Biochemist: The target is a pentapeptide repeat-containing protein from Chloroflexota: MPSPRAGCRQDSDFVHPYVEAVTMQFTQNELYMLVNLSSGPLWLVGADLSGARLSRANLRGADLALCNLQNADLRGADLEGASLRGANLTGADLRNANLKGVTLDGATLENTRLHGAVMPDGSVVG

The starting binder is a nanobody, numbered sequentially along its chain: QVQLQESGGGLVQAGGSLRLSCAASGSVSSRASMGWYRQAPGKQREFVAISLPSDNVYAGSVKGRFTISRDNAKNTVYLQMNSLEPEDTAVYYCNVFQGGRRYWGQGTQVTVSA

Where does it sit?

Structural biologist: On the target's helical residues E30, M33, L34 and L37, and the loops carrying Q25, F26 and much of S38 to A47. No binder here has been made or assayed; all structures and outcomes are computed. Each design is compared with its parent, the best so far.

Biochemist: First come R31F, L52I and G99Y. In CDR1, R31 touches the target's W43 and forms a salt bridge with D63. L52 in CDR2 meets target L34, and G99 in CDR3 grazes V45.

Structural biologist: The combination is predicted to weaken binding. No reliable pose emerges, so the contacts cannot single out a cause.

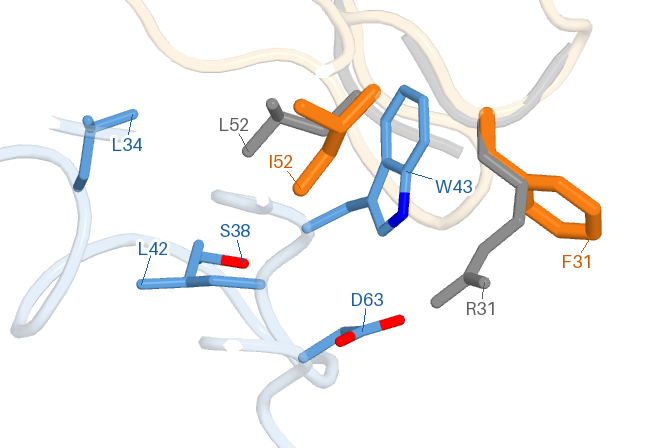
L52I and R31F overlaid on the parent's pose near L34, W43 and D63, with old side chains gray, new ones orange and target residues blue. Here and below, any dashes link polar atoms that lie close in one sampled model; a bond that most other predictions lack is treated as absent in the text.

Biochemist: What about S54T, F97Y and G100A? S54 hydrogen-bonds to the target's G40 backbone. In CDR3, F97 lies against target F26, L44 and A47, while G100's backbone bonds to Q25 and V45.

Structural biologist: They are expected to hurt, and the placement becomes uncertain. A hydroxyl among nonpolar groups or a methyl on that backbone might be responsible.

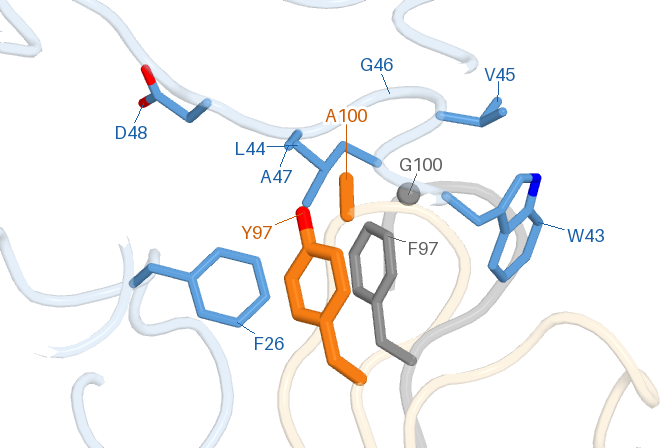
F97Y and G100A near target F26, L44 and V45.

Biochemist: And R102E alone? This CDR3 arginine contacts the target's Q25 and F26 and pairs with E30.

Structural biologist: It is inferior by the score, with no dependable pose. Glutamate would probably repel the target's E30 and offer little to F26.

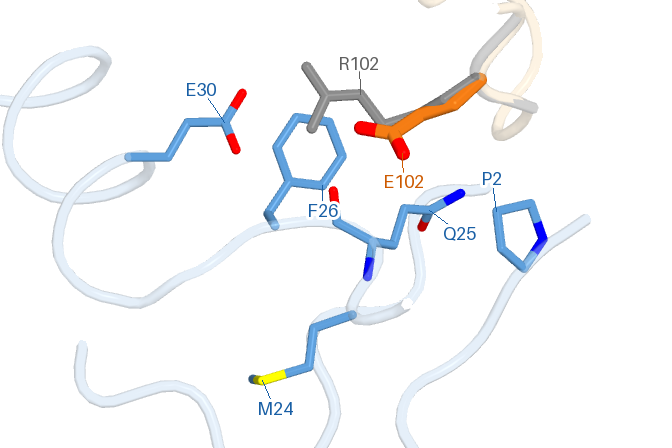
R102E overlaid on the parent's pose near Q25, F26 and E30.

Biochemist: F97D replaces the ring that meets target F26, L44 and A47.

Structural biologist: That is predicted to be damaging. The complex is unresolved, but burying a charge in this nonpolar patch is likely costly.

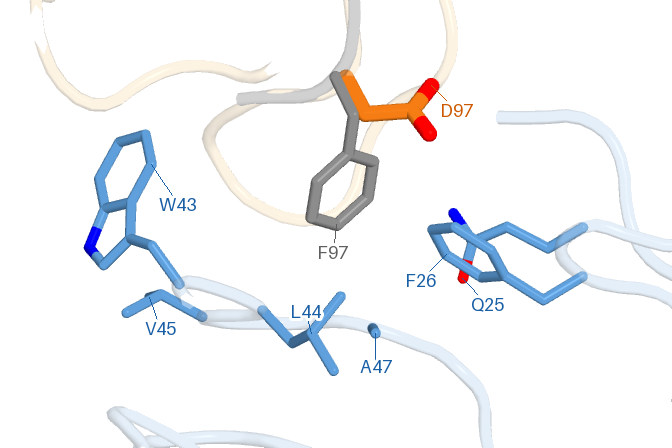
F97D overlaid on the parent's pose near F26, L44 and A47.

Biochemist: How do S33Y and G99R fare? S33 in CDR1 has no consistent partner, and G99 only skims the target's V45.

Structural biologist: They are expected to help, and this becomes the parent. Y33 rests against target L34 and L44 and hydrogen-bonds to the W43 backbone. R99 meets W43, and L52 gains S38. The binder gives up R31's salt bridge, A32's contact with W43 and S54's bond to G40. Filling unused space probably outweighs those losses, though neither substitution is isolated.

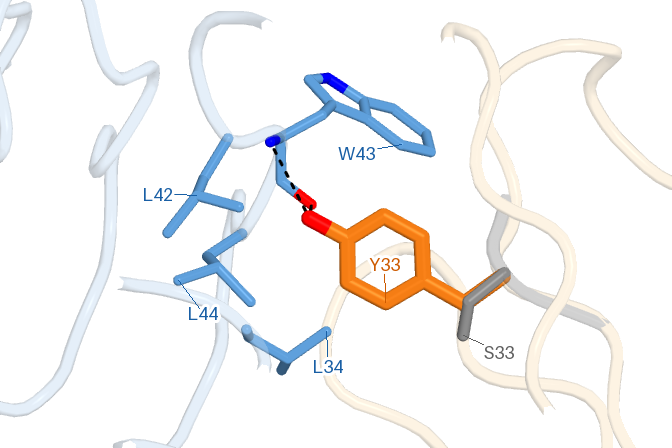
S33Y near L34, W43 and L44, with the old binder overlaid on the new pose.

Biochemist: Next are S54K, F97A and R99H. S54 now just brushes target S38 to G40, F97 covers the F26 patch, and R99 leans on W43.

Structural biologist: These are expected to reduce affinity, and no clear arrangement emerges. Alanine may leave a cavity where the ring was, but the other changes could contribute.

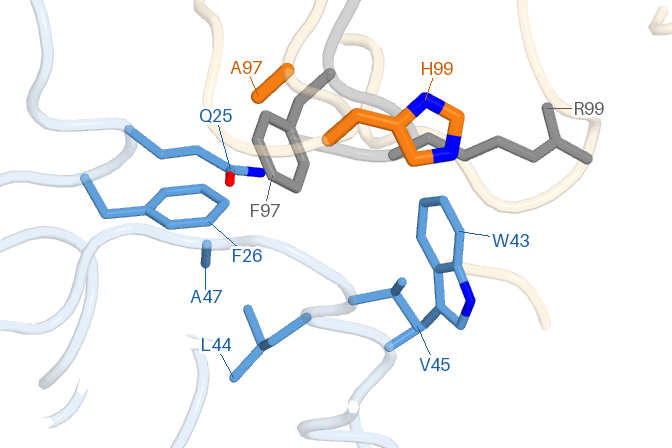
F97A and R99H near target F26, W43 and L44.

Biochemist: R102M changes the residue that bonds to the target's Q25 backbone, touches F26 and pairs with E30.

Structural biologist: It is predicted to strengthen binding and is carried forward. M102 nestles against Q25 and F26, and the pose shifts. The binder's framework R45 takes over the salt bridge to E30, while its Y37 loses a hydrogen bond there. A flexible nonpolar chain seems to suit F26, and the charge can come from elsewhere.

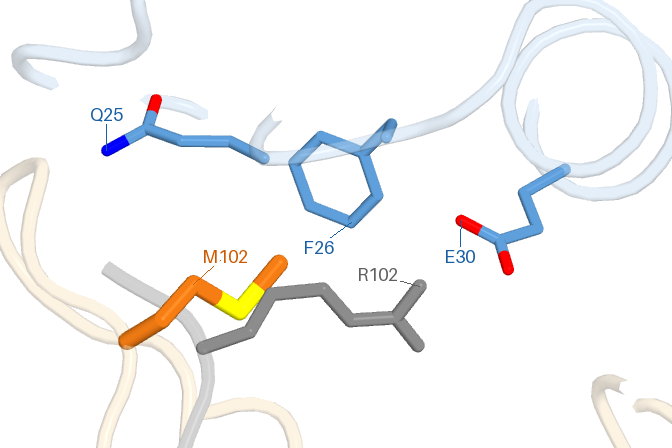
R102M beside target Q25, F26 and E30.

Biochemist: What happens with R31V, where arginine lies against the target's W43?

Structural biologist: It is expected to hurt badly. V31 still touches W43, although the binder's S29 no longer does. Perhaps a long chain covers the indole better, but the contacts hardly explain so large a drop.

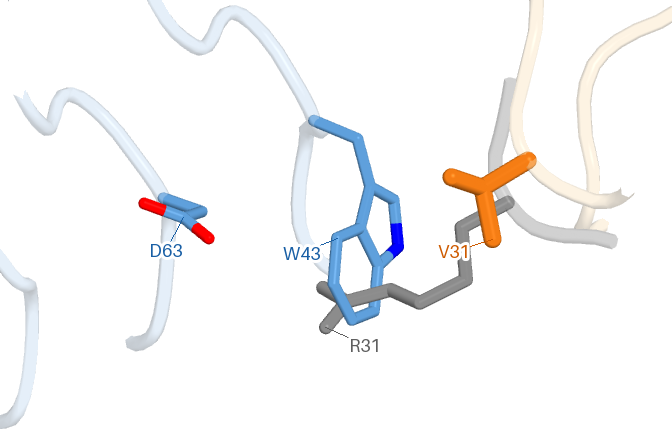
R31V near target W43 and D63.

Biochemist: Consider Y33K, S54T and R99K. Y33 engages target L34, L44 and the W43 backbone, S54 is peripheral, and R99 touches W43.

Structural biologist: They are far inferior by the score, without a trustworthy pose. I suspect the lysine between two target leucines, though it isn't separated from the others.

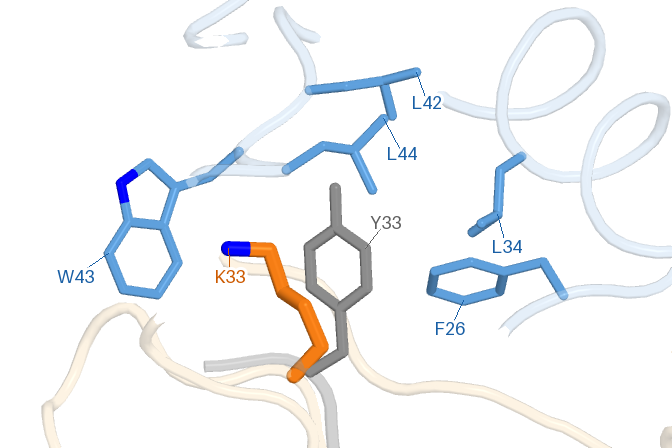
Y33K overlaid on the parent's pose near L34, W43 and L44.

Biochemist: And L52F with R101S? L52 contacts the target's L34 and S38, while R101 in CDR3 scarcely reaches Q25.

Structural biologist: The pair is predicted to weaken binding sharply. The placement is unreliable, so crowding of the target's helix by phenylalanine is only a guess.

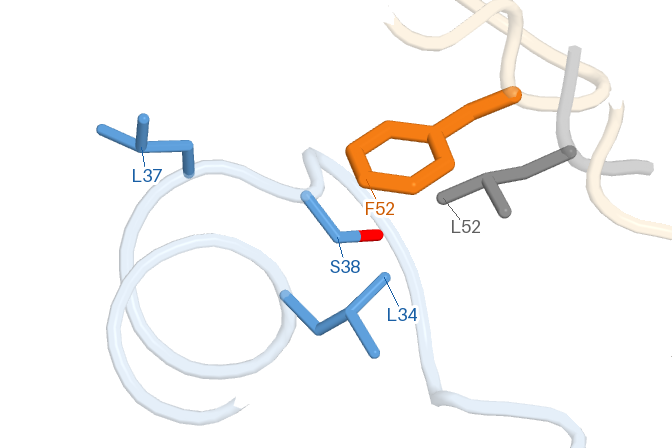
L52F near target L34, L37 and S38.

Biochemist: F97Y, R99G and M102N alter contacts with the target's F26 patch, W43, and Q25 and F26, respectively.

Structural biologist: Together they are predicted to be very damaging, with no settled complex. Added polarity around F26 and less cover for W43 could both matter.

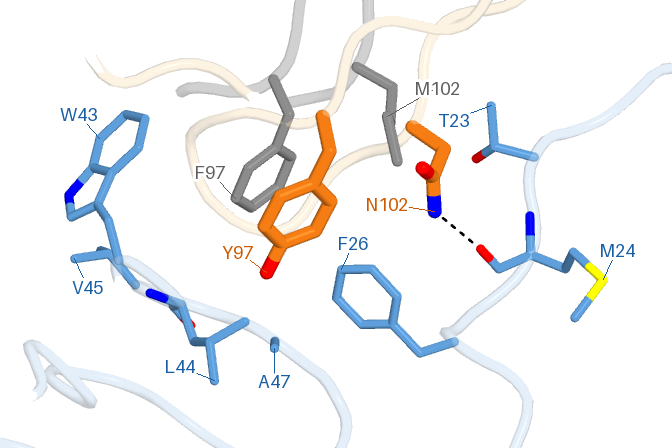
F97Y and M102N near target F26, L44 and A47.

Biochemist: Does R101H matter, given the arginine's marginal contact with target Q25?

Structural biologist: It is predicted to be tolerated, with essentially no change, so the parent stays. Histidine likewise only grazes Q25, suggesting this side chain contributes little.

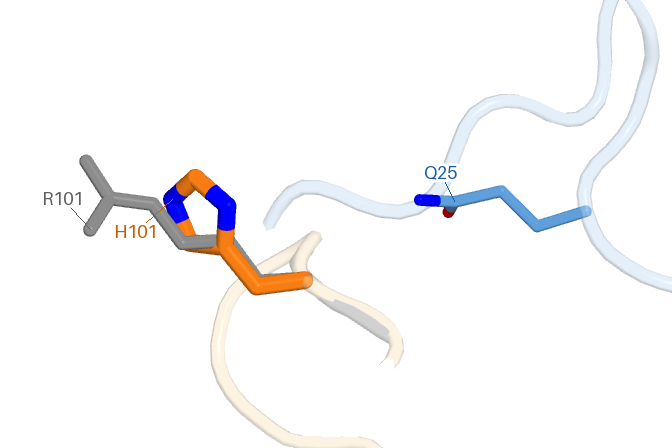
R101H near Q25, with the old binder overlaid on the new pose.

Biochemist: Now I50L, L52I and F97V. I50 in CDR2 skims target L34, L52 meets L34 and S38, and F97 sits against F26, L44 and A47.

Structural biologist: Affinity is expected to fall steeply, and the pose is undetermined. All three remain hydrophobic, so size and shape probably matter, perhaps especially at 97.

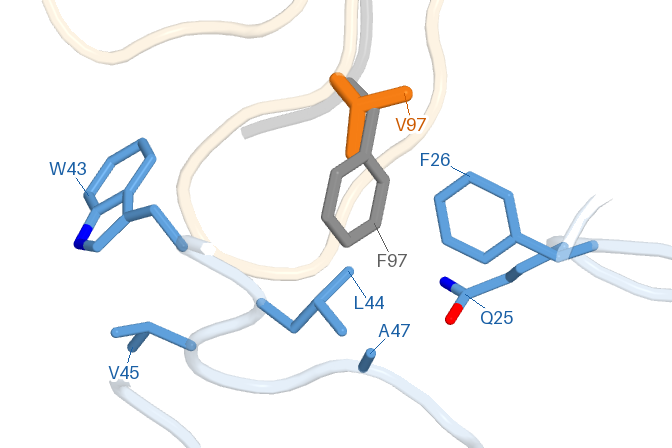
F97V overlaid on the parent's pose near F26, L44 and A47.

Biochemist: S29T adds a methyl to a CDR1 residue touching the target's W43.

Structural biologist: It is about level by the score and isn't kept. Threonine preserves the contact, and its methyl apparently adds little.

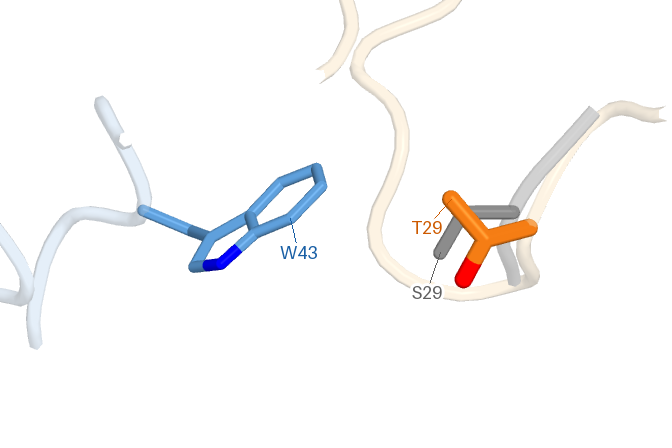
S29T near W43, with the old binder overlaid on the new pose.

Biochemist: What of R99G with G100N? R99 lies on target W43, and G100 makes its backbone bonds to Q25 and V45.

Structural biologist: They are expected to hurt greatly, and no convincing pose appears. The starting design also has G99, so I suspect position 100, where a side chain may disturb the close backbone approach. Losing R99 could add to that.

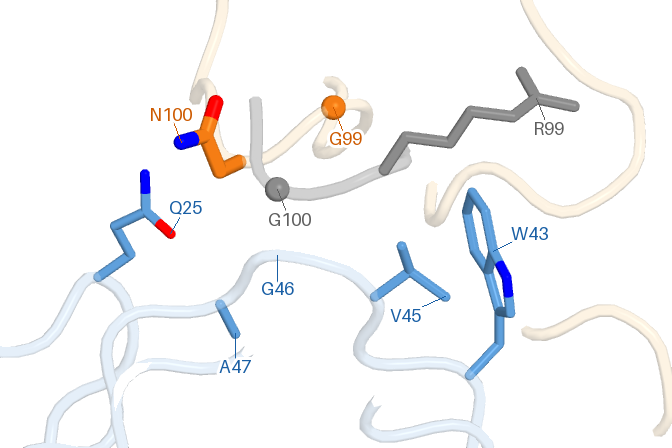
G100N and R99G near target Q25, W43 and V45.

Biochemist: F97I and G100S change the ring beside target F26 and the glycine bonded to Q25 and V45.

Structural biologist: This design is much inferior by the score, with its position in doubt. Reduced packing and a crowded backbone are both plausible causes.

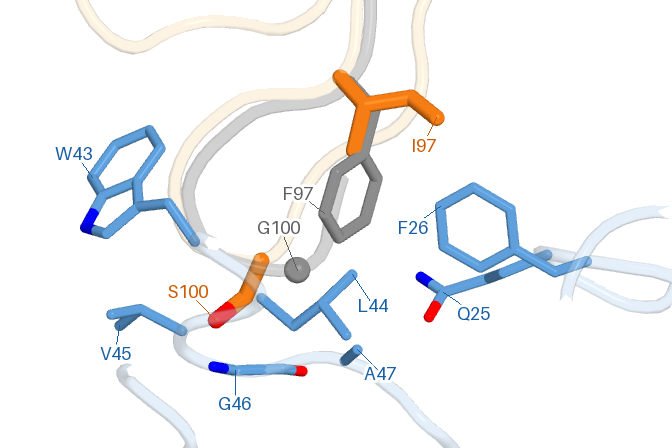
G100S and F97I overlaid on the parent's pose near Q25, F26 and V45.

Biochemist: And R31F with D55Y? R31 touches target W43, while D55 in CDR2 hydrogen-bonds to the side chain and backbone of S39.

Structural biologist: Binding is predicted to weaken greatly, and the complex is ill-defined. Tyrosine may be unable to reproduce aspartate's compact bonds, but R31F could also be responsible.

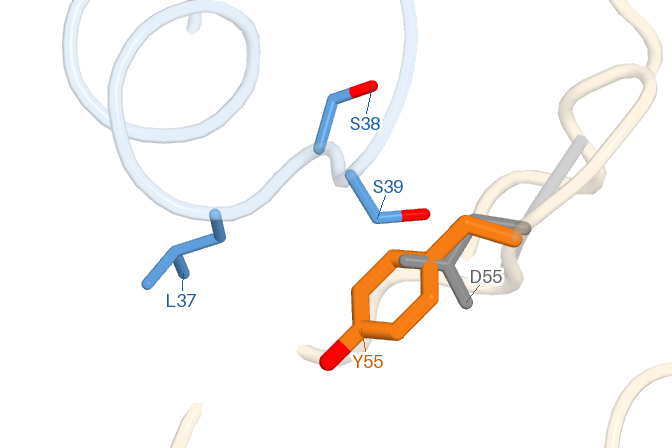
D55Y overlaid on the parent's pose near L37, S38 and S39.

Biochemist: L52I, N56A and V57M all fall in CDR2. L52 contacts target L34 and S38, N56 has no regular partner, and V57 touches L37.

Structural biologist: They are expected to enhance affinity greatly and are kept. M57 spans target M33, L34, L37 and S38. I52 retains only L34, and A56 stays unengaged. The binder's D55 gains a bond to S38, and Y37 regains its bond to E30 as R45's salt bridge disappears. Methionine's reach along the nonpolar helix face is a likely reason, though no design isolates it.

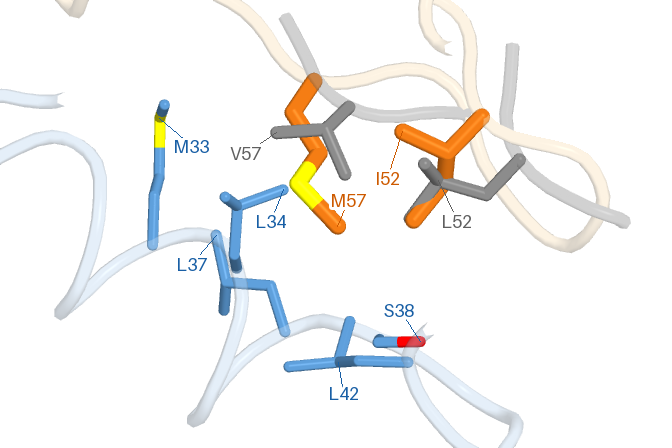
V57M and L52I beside target M33, L34, L37 and S38.

Biochemist: Which design is best overall?

Structural biologist: That one, carrying S33Y, L52I, N56A, V57M, G99R and R102M. It is far superior to the start by the score, with a confidently predicted interface.

Its sequence is: QVQLQESGGGLVQAGGSLRLSCAASGSVSSRAYMGWYRQAPGKQREFVAISIPSDAMYAGSVKGRFTISRDNAKNTVYLQMNSLEPEDTAVYYCNVFQRGRMYWGQGTQVTVSA

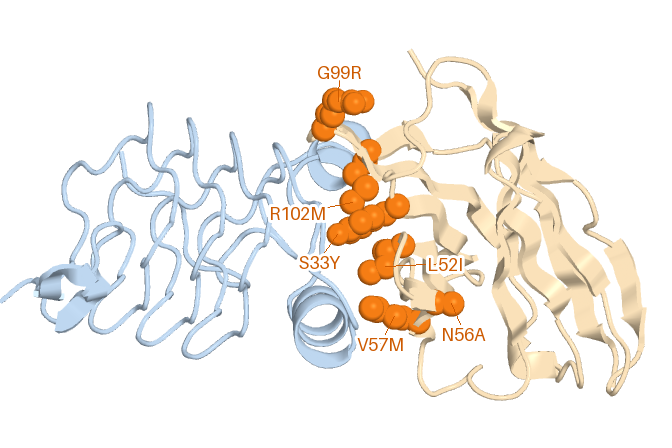
The final complex, with the target pale blue, the binder pale orange and side chains that differ from the start as orange spheres.

Biochemist: So what does this target want?

Structural biologist: The predictions favor broad nonpolar coverage held by a few hydrogen bonds. Binder F97 and M102 cover the target's F26 region, and Y33 bridges L34 and L44 while bonding to the W43 backbone. Aliphatic I52 and the longer M57 line the helix, alongside framework F47. Long arginines at 31 and 99 lie against W43.

The polar anchors are the binder's G100 backbone to target Q25 and V45, its S54 and D55 to S38 and S39, and its Y37 to E30. Binder positions 29 and 101 tolerate the modest changes tried.

The predictions argue most directly against acids at binder positions 97 and 102 and valine at 31. Every design replacing F97 or G100 fares worse, as do those with K33, F52 or Y55, but most carry several substitutions, so those warnings are less certain.